Side-chain changes in a nanobody modelled against a DUF4219 domain-containing protein

A helical surface that mixes aromatic rings with acidic and basic side chains poses a double problem: a binder must cover the nonpolar patches while accommodating the charges between them. The target, a DUF4219 domain-containing protein from Araneus ventricosus, presented such a surface to a 123-residue nanobody. All structures and binding outcomes here are computed predictions, with no measurements behind them.

Target sequence: MNMPAESSPFAFPKLDGSNYTSWKEDKKVVLMDRGCWSFIIEDKPCPEQATEKEKFEFDCRKQRCYTTIYQGIVKKFLPLIRHTTDGKEAWSILKQISNQPPKPD

Starting nanobody: QVQLVESGGGLVQAGGSLRLSCAASESSSFIEGMGWFRQAPGPEREFVATILTIIGEAYYRNSVKGRFTISRDNAKNTVYLQMNNMKPEDTAVYYCAADFDALFEDESEATYWGQGTQVTVSS

Structure prediction before any mutation:
């Protein structure tokens, strides 16, 4: 349950549409520090033989992955990820919108 | 400041059901764990149930598994405890608890507490 929490999402600028490359690298560091980066790069499920406490601790890290991402983006982007609670899905959505071409005008 | 307001307590006959509610103030969007503890006459609050508020996974004291269900309503910042097939030993003051991180069996992990609601199960 208790994970090291030495890094703070407040220490880095929030994703605001102009800073994806630096935001991505900063957020990777935060997620690694919080023990959550594996949820972004892997589809490793909770082991079937996990005790209830081990499952709880796994689920806490899974939730923390999502909330760490959520807290790292500006308010106008929250509706884009609010439909999911999966950090990997949220990460994918934010990557996708950052690769969209500018609107015609 | 997070405030927790419990409701739904009361008197119920053995075998009956009650539903407790715990509403968190609007500033609680960063609450990652919510749950219920209870205190019968005697020295200790005991864990009843907890839920991870974002991903919705629930965990229970063994003696209430299959009878109690904890759930959440994202739109209302509210957690419910549905208590079915109630027994006299479920009689207690029930407390809602919350924390910025997940909370589980250890009451010392909770940052916020409600005032408590009395639940009494008669024979």
């Amino acid at each position: 349950m208790n994970m090291p929490a030495e890094s703070s999402p407040f220490a880095f600028p929030k994703l605001d549409g102009s800073n994806y490359t630096s935001w991505k690298e900063d957020k990777k560091v935060v997620l690694m520090d919080r023990g959550c980066w594996s949820f972004i790069i892997e589809d490793k499920p909770c082991p079937e033989q996990a005790t209830e406490k081990e499952k709880f601790e796994f689920d806490c890290r899974k939730q923390r992955c999502y909330t760490t991402i959520y807290q790292g983006i500006v308010k106008k982007f929250l509706p884009l990820i609010r439909h999911t609670t999966d950090g990997k899905e949220a990460w994918s959505i934010l990557k996708q919108i950052s690769n969209q071409p500018p609107k015609p005008d | 400041q997070v405030q927790l307001v419990e409701s739904g307590g009361g008197l119920v006959q053995a075998g009956g059901s009650l539903r407790l509610s715990c509403a968190a103030s609007e500033s609680s969007s960063f609450i990652e764990g919510m749950g219920w503890f209870r205190q019968a006459p005697g020295p200790e609050r005991e864990f009843v149930a907890t839920i991870l508020t974002i991903i919705g996974e629930a965990y229970y004291r063994n003696s209430v598994k299959g009878r109690f269900t904890i759930s959440r309503d994202n739109a209302k910042n509210t957690v419910y405890l549905q208590m079915n097939n109630m027994k006299p030993e479920d009689t207690a003051v029930y407390y809602c608890a919350a924390d910025f991180d997940a909370l589980f069996e250890d009451e010392s992990e909770a940052t916020y507490w409600g005032q408590g609601t009395q639940v009494t199960v008669s024979s």

Residues are numbered sequentially along each chain, without an antibody numbering scheme. Initially, the binder's CDR2 loop lay against target F56, D59, C60 and Q63, with CDR1 at T67 and CDR3 near F56. Each mutant was made from, and compared with, the best design so far, called the reference. All changes were in the binder.

L103Y, in CDR3, improved predicted affinity and was kept. Tyrosine, like leucine, only grazed target F56, although binder F30 gained packing against target T67. These contacts did not clearly explain the gain.

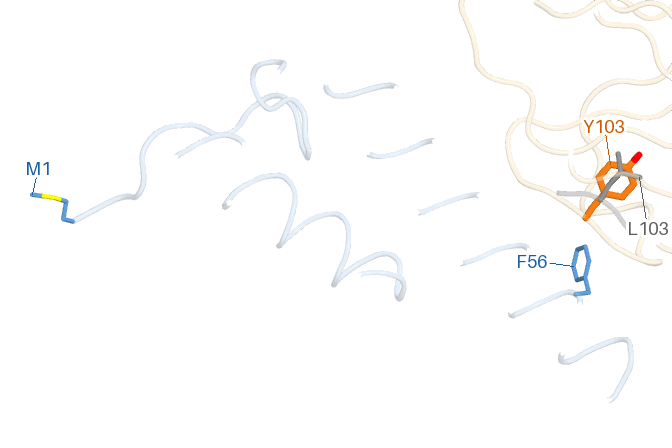
L103Y near target M1 and F56, with the old side chain in gray, the new in orange and target residues in blue. Here and below, any dashes link polar atoms that lie close in one sampled model; the description keeps to bonds found in a majority of the models.

The E57S substitution in CDR2 enhanced modelled affinity and entered the reference. The glutamate had formed a salt bridge with target K55 but also sat close to the like charge of D59. Serine hydrogen-bonded to D59, as binder Y59 had previously done, and packed against F56, while binder E105 gained a salt bridge to target K53. Relief of repulsion probably outweighed the lost ion pair.

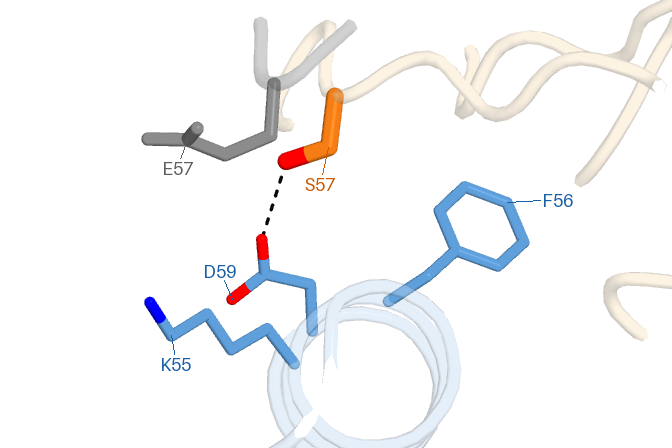
E57S with target K55, F56 and D59.

S57K+Y59W+T111K was predicted to bind less tightly. Lysine 57 formed a salt bridge with target D59 but gave up serine's hydrogen bond and F56 packing. Tryptophan kept tyrosine's partners, and CDR3 position 111 remained out of steady contact. Elsewhere, binder E32 paired with target R34, but binder I55 lost packing and framework K65 lost its bridge to target E52. New ion pairs apparently did not offset these losses.

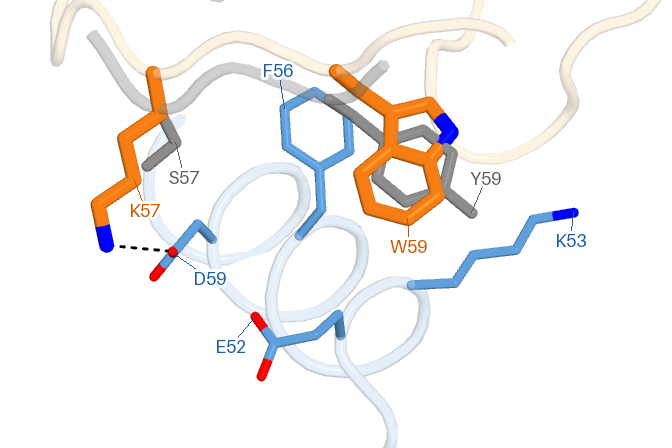
Y59W and S57K with target E52, K53, F56 and D59.

By the model's reckoning, F30L+E32D+Y59V was a far weaker binder. In CDR1, leucine 30 touched target T67 and Y70 instead of Y70 and Q71, and the shorter aspartate 32 lost its hydrogen bond and packing with T67. In CDR2, valine 59 retained target F56 but no longer reached E52 or K53. Shortening several side chains together plausibly removed too much contact.

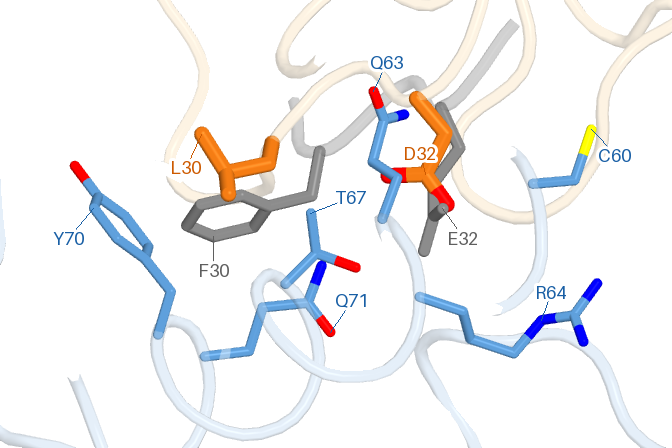
E32D and F30L with target Q63, T67, Y70 and Q71.

F30L alone made essentially no difference to predicted affinity. Leucine preserved the packing on target Y70 and Q71 and added T67, which pointed to E32D, Y59V or the combination as the source of the preceding loss.

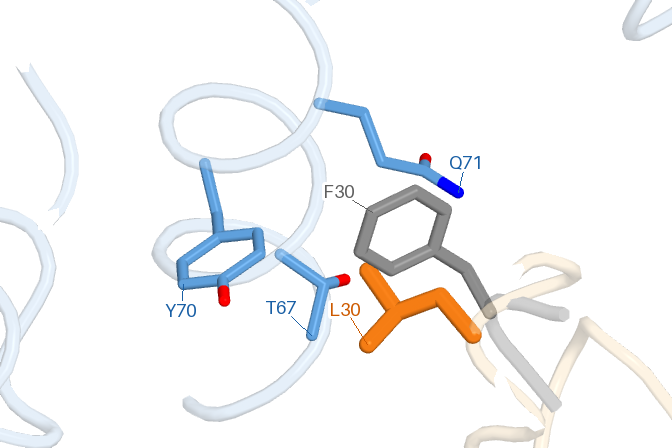
F30L with target T67, Y70 and Q71.

The I55S substitution in CDR2 reduced computed affinity. The backbone hydrogen bond to target Q63 survived, but packing against K62 and Q63 disappeared. Those polar side chains have nonpolar stems, which serine was probably too small to cover.

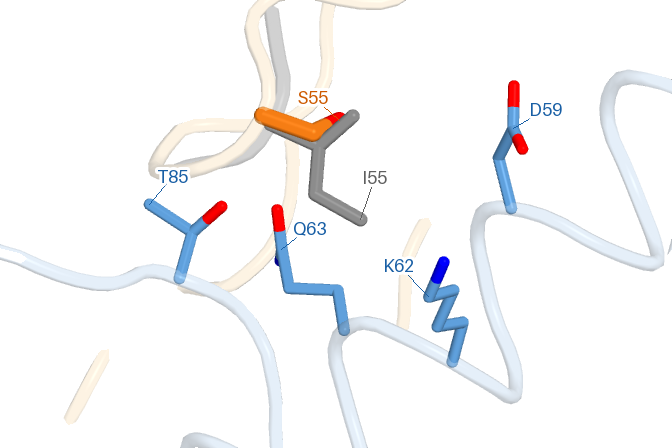
I55S with target D59, K62 and Q63.

E32F+I55L+F100Y was predicted to bind more tightly and became the reference. Phenylalanine 32 traded the contacts with target T67 for packing on C60, Q63 and R64, keeping the backbone hydrogen bond to Q63. Leucine 55 added packing on target D59, while CDR3 position 100 stayed marginal. Binder D101 gained a salt bridge to target R34 and a backbone hydrogen bond to R64. Broader nonpolar contact and these polar links offered an explanation, although no single change could be credited.

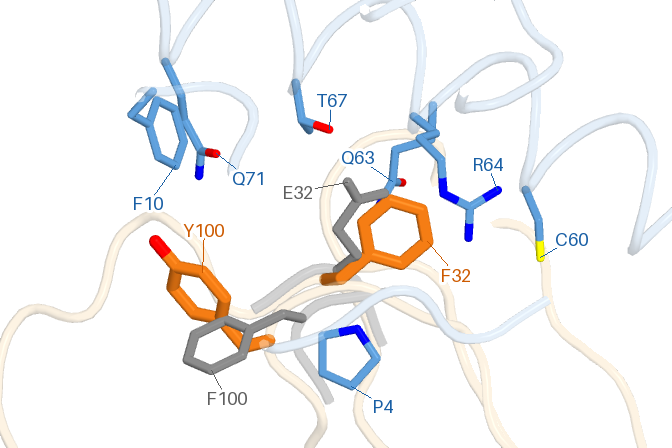
E32F and F100Y with target P4, C60, Q63, R64, T67 and Q71.

In the model, L52G+Y100F+A102D was a far weaker binder. CDR2 L52 had packed against target F56, D59 and C60, whereas glycine made only glancing contacts. In CDR3, aspartate 102 lost alanine's packing on target N2, and position 100 lost its faint contact. A cavity at position 52 was a plausible cause, though it was not isolated.

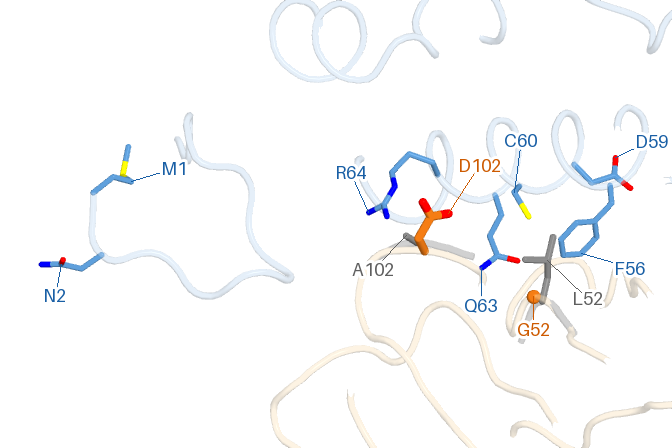
L52G and A102D with target N2, F56, D59, C60 and R64.

A58T, in CDR2, left predicted affinity about level. Both residues merely brushed target F56, so the added hydroxyl and methyl groups apparently had little to engage.

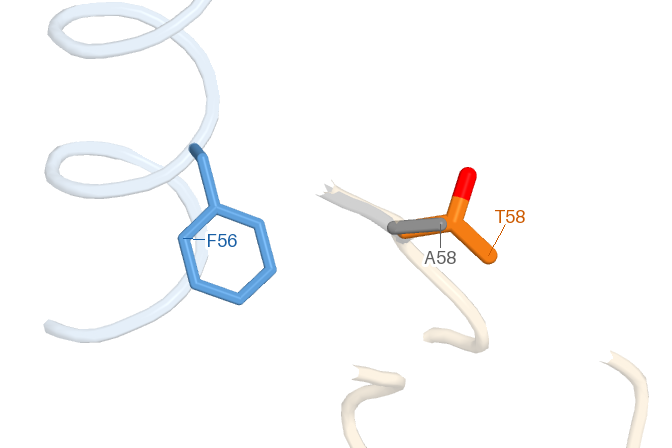
A58T beside target F56.

The Y100L substitution was roughly neutral for modelled affinity. Tyrosine had scarcely reached target Q71 and leucine had no steady partner, suggesting that the ring contributed little.

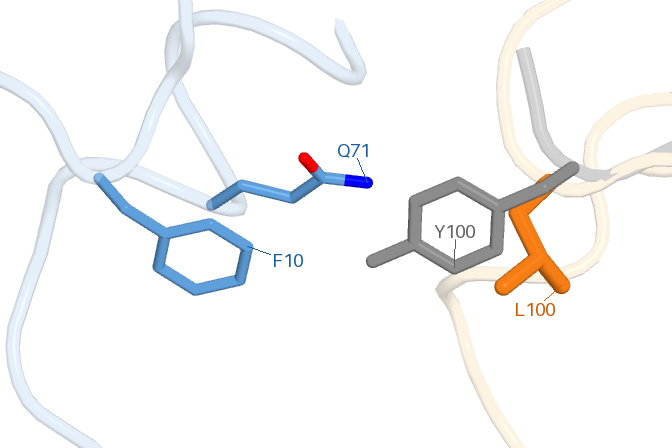
Y100L with target F10 and Q71.

T50R+Y59P+Y103R was expected to bind less tightly. In a shifted pose, CDR2 arginine 50 lost threonine's packing on target F56, and proline 59 lost contact with target E52 and K53. Binder Y103 had by now packed on target F56, E57 and C60 and hydrogen-bonded to E57; arginine kept none of this. The binder E105 salt bridge also broke. The decline may have reflected accumulated losses around target F56.

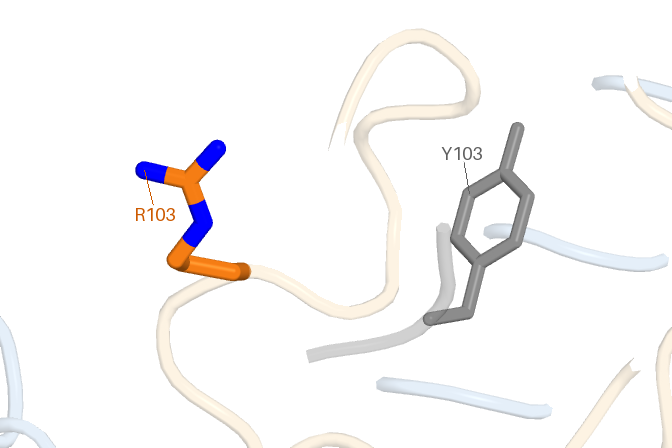
Y103R, with the old binder laid onto the new pose and no target residue close enough to draw.

By the model's reckoning, S57G+Y59W+Y103F was a weaker binder. Glycine lost the hydrogen bond to target D59 and most of serine's packing, tryptophan kept tyrosine's partners, and phenylalanine 103 had no steady contact. The pose moved, and binder F32, D101 and E105 each lost an interaction. Removing the hydroxyls at positions 57 and 103 may have contributed, but their effects were not separated.

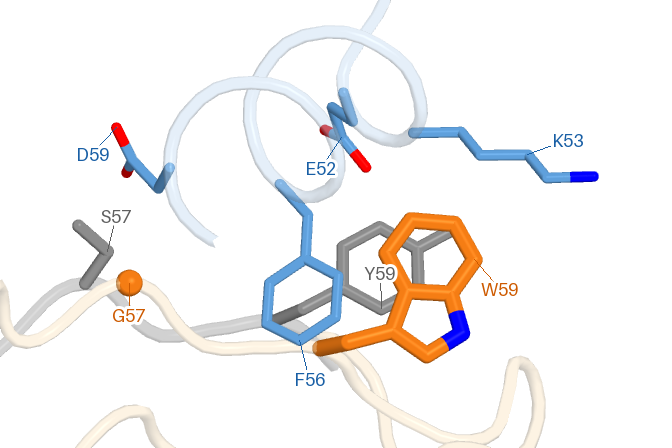
Y59W and S57G with target E52, K53, F56 and D59.

F30R+Y103R+E105D showed no clear departure from the reference in predicted affinity. Yet the pose shifted and all three positions lost steady contact, including the packing of position 30 on target Y70 and Q71 and the bridge from position 105 to target K53. The contacts did not explain this tolerance, which cautioned against blaming Y103R alone for the earlier decline.

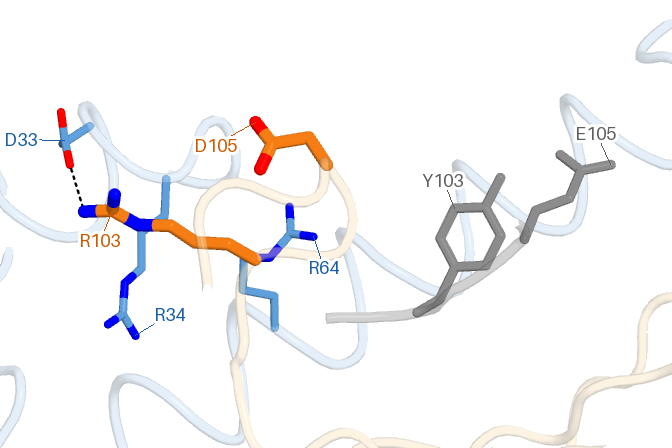
Y103R and E105D, with the old binder laid onto the new pose, and target D33, R34 and R64.

The L55I reversion was about neutral for computed affinity. Isoleucine retained the packing on target D59, K62 and Q63 and the backbone hydrogen bond. Together with the tolerance at position 100, this suggested that E32F had supplied most of the gain from E32F+I55L+F100Y.

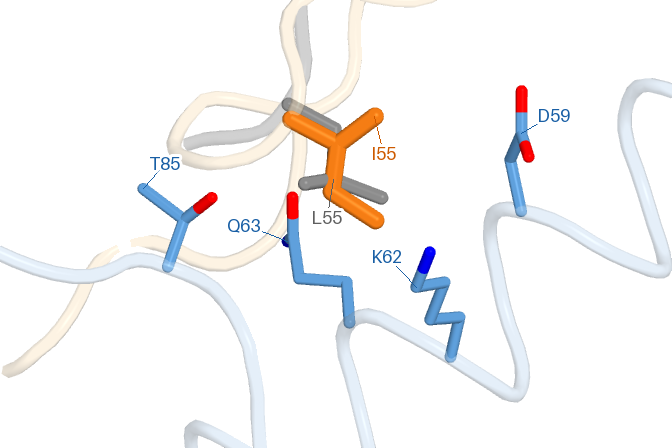
L55I with target D59, K62 and Q63.

S57D was predicted to loosen binding. Aspartate still packed on target F56 and D59, but replaced the hydrogen bond with a close approach of like charges. The pose shifted, and binder F32 left target C60, Q63 and R64 for Q71. As with the original glutamate, repulsion from D59 was the likely liability.

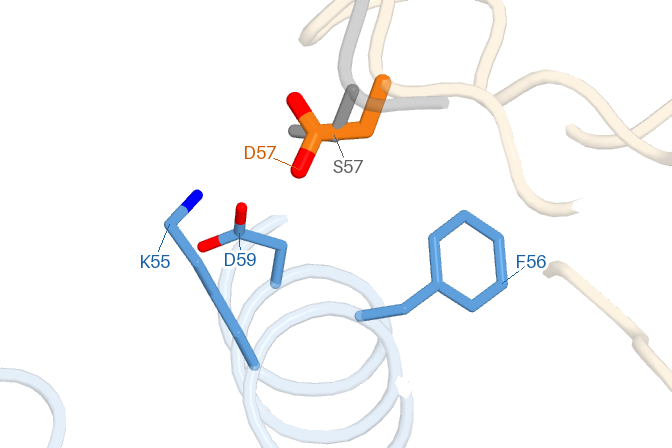
S57D with target K55, F56 and D59.

In the model, F30L on this reference bound about as well as its parent. Leucine kept target Y70 but lost Q71, again suggesting that position 30 did not need an aromatic ring.

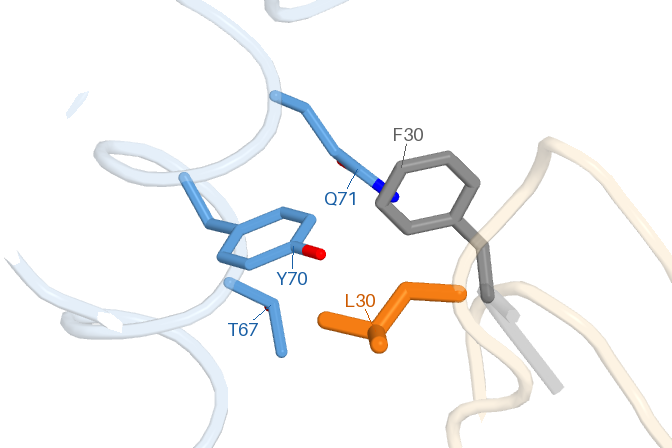
F30L with target T67, Y70 and Q71.

F32Y+L52R+A102L brought a large decline in predicted affinity. Tyrosine 32 packed on target T67 and hydrogen-bonded to Q71, abandoning the packing on C60, Q63 and R64. Arginine 52 retained target F56 and C60 but exchanged D59 for Q63, and leucine 102 lost target N2. Binder D101 lost both polar links. Larger side chains may have crowded the centre of the interface, though the blame could not be assigned to one.

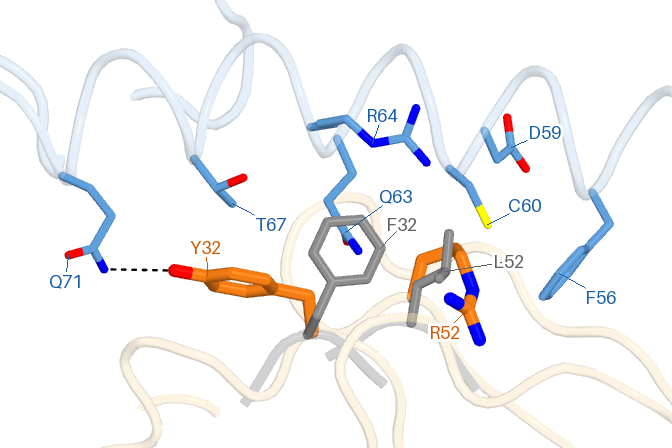
F32Y and L52R with target F56, D59, C60, Q63, R64, T67 and Q71.

The L52H substitution sharply reduced modelled affinity. The mutant could not be placed reliably on the target, so its contacts were unknown. A rigid, polar ring presumably suited the space beside target F56, D59 and C60 poorly compared with leucine.

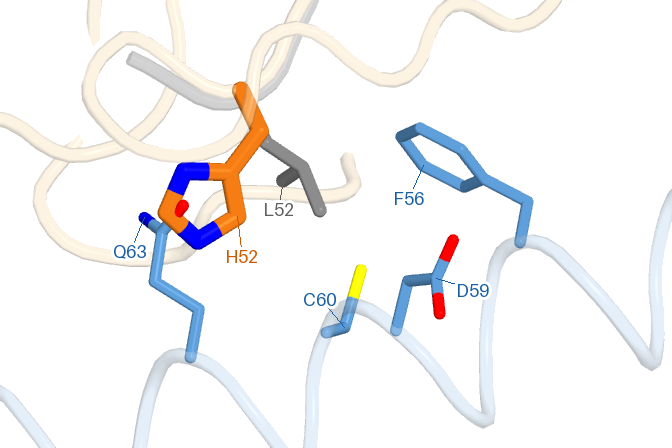
L52H laid onto the earlier design's pose, with target F56, D59, C60 and Q63.

The best design overall carried E32F+I55L+E57S+F100Y+L103Y. It was predicted to bind far better than the starting nanobody, with moderate confidence in the modelled interface.

Final nanobody: QVQLVESGGGLVQAGGSLRLSCAASESSSFIFGMGWFRQAPGPEREFVATILTILGSAYYRNSVKGRFTISRDNAKNTVYLQMNNMKPEDTAVYYCAADYDAYFEDESEATYWGQGTQVTVSS

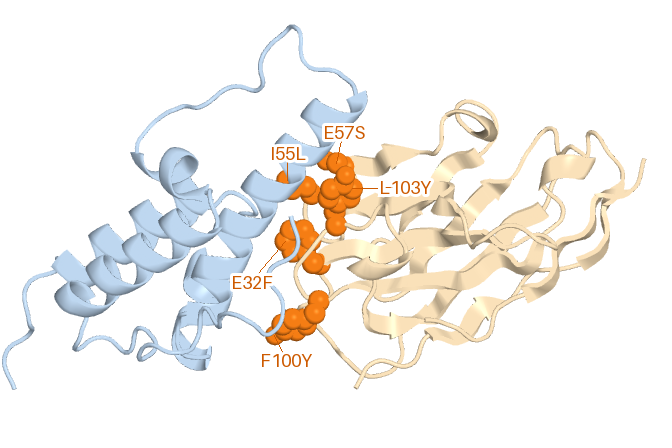
The final complex, with the target in pale blue, the binder in pale orange and side chains that differ from the start as orange spheres.

The predictions favored nonpolar coverage of the target helix from F56 to R64. On the binder, this meant leucine at 52, leucine or isoleucine at 55, and probably phenylalanine at 32, with backbone hydrogen bonds from positions 32, 54 and 55 to target Q63. Serine at 57 supplied a small, neutral partner for target D59. Tyrosine at 59 covered target E52, K53 and F56, and every mutant replacing it fared worse, always alongside other changes. Tyrosine was preferred to leucine at 103, although its contacts appeared dispensable in one combination. Binder K65 and D101 provided salt bridges to target E52 and R34, while positions 30, 58 and 100 tolerated the substitutions tested singly. The predictions argued against an acid at 57, a small polar residue at 55 and, most strongly, replacing the leucine at 52.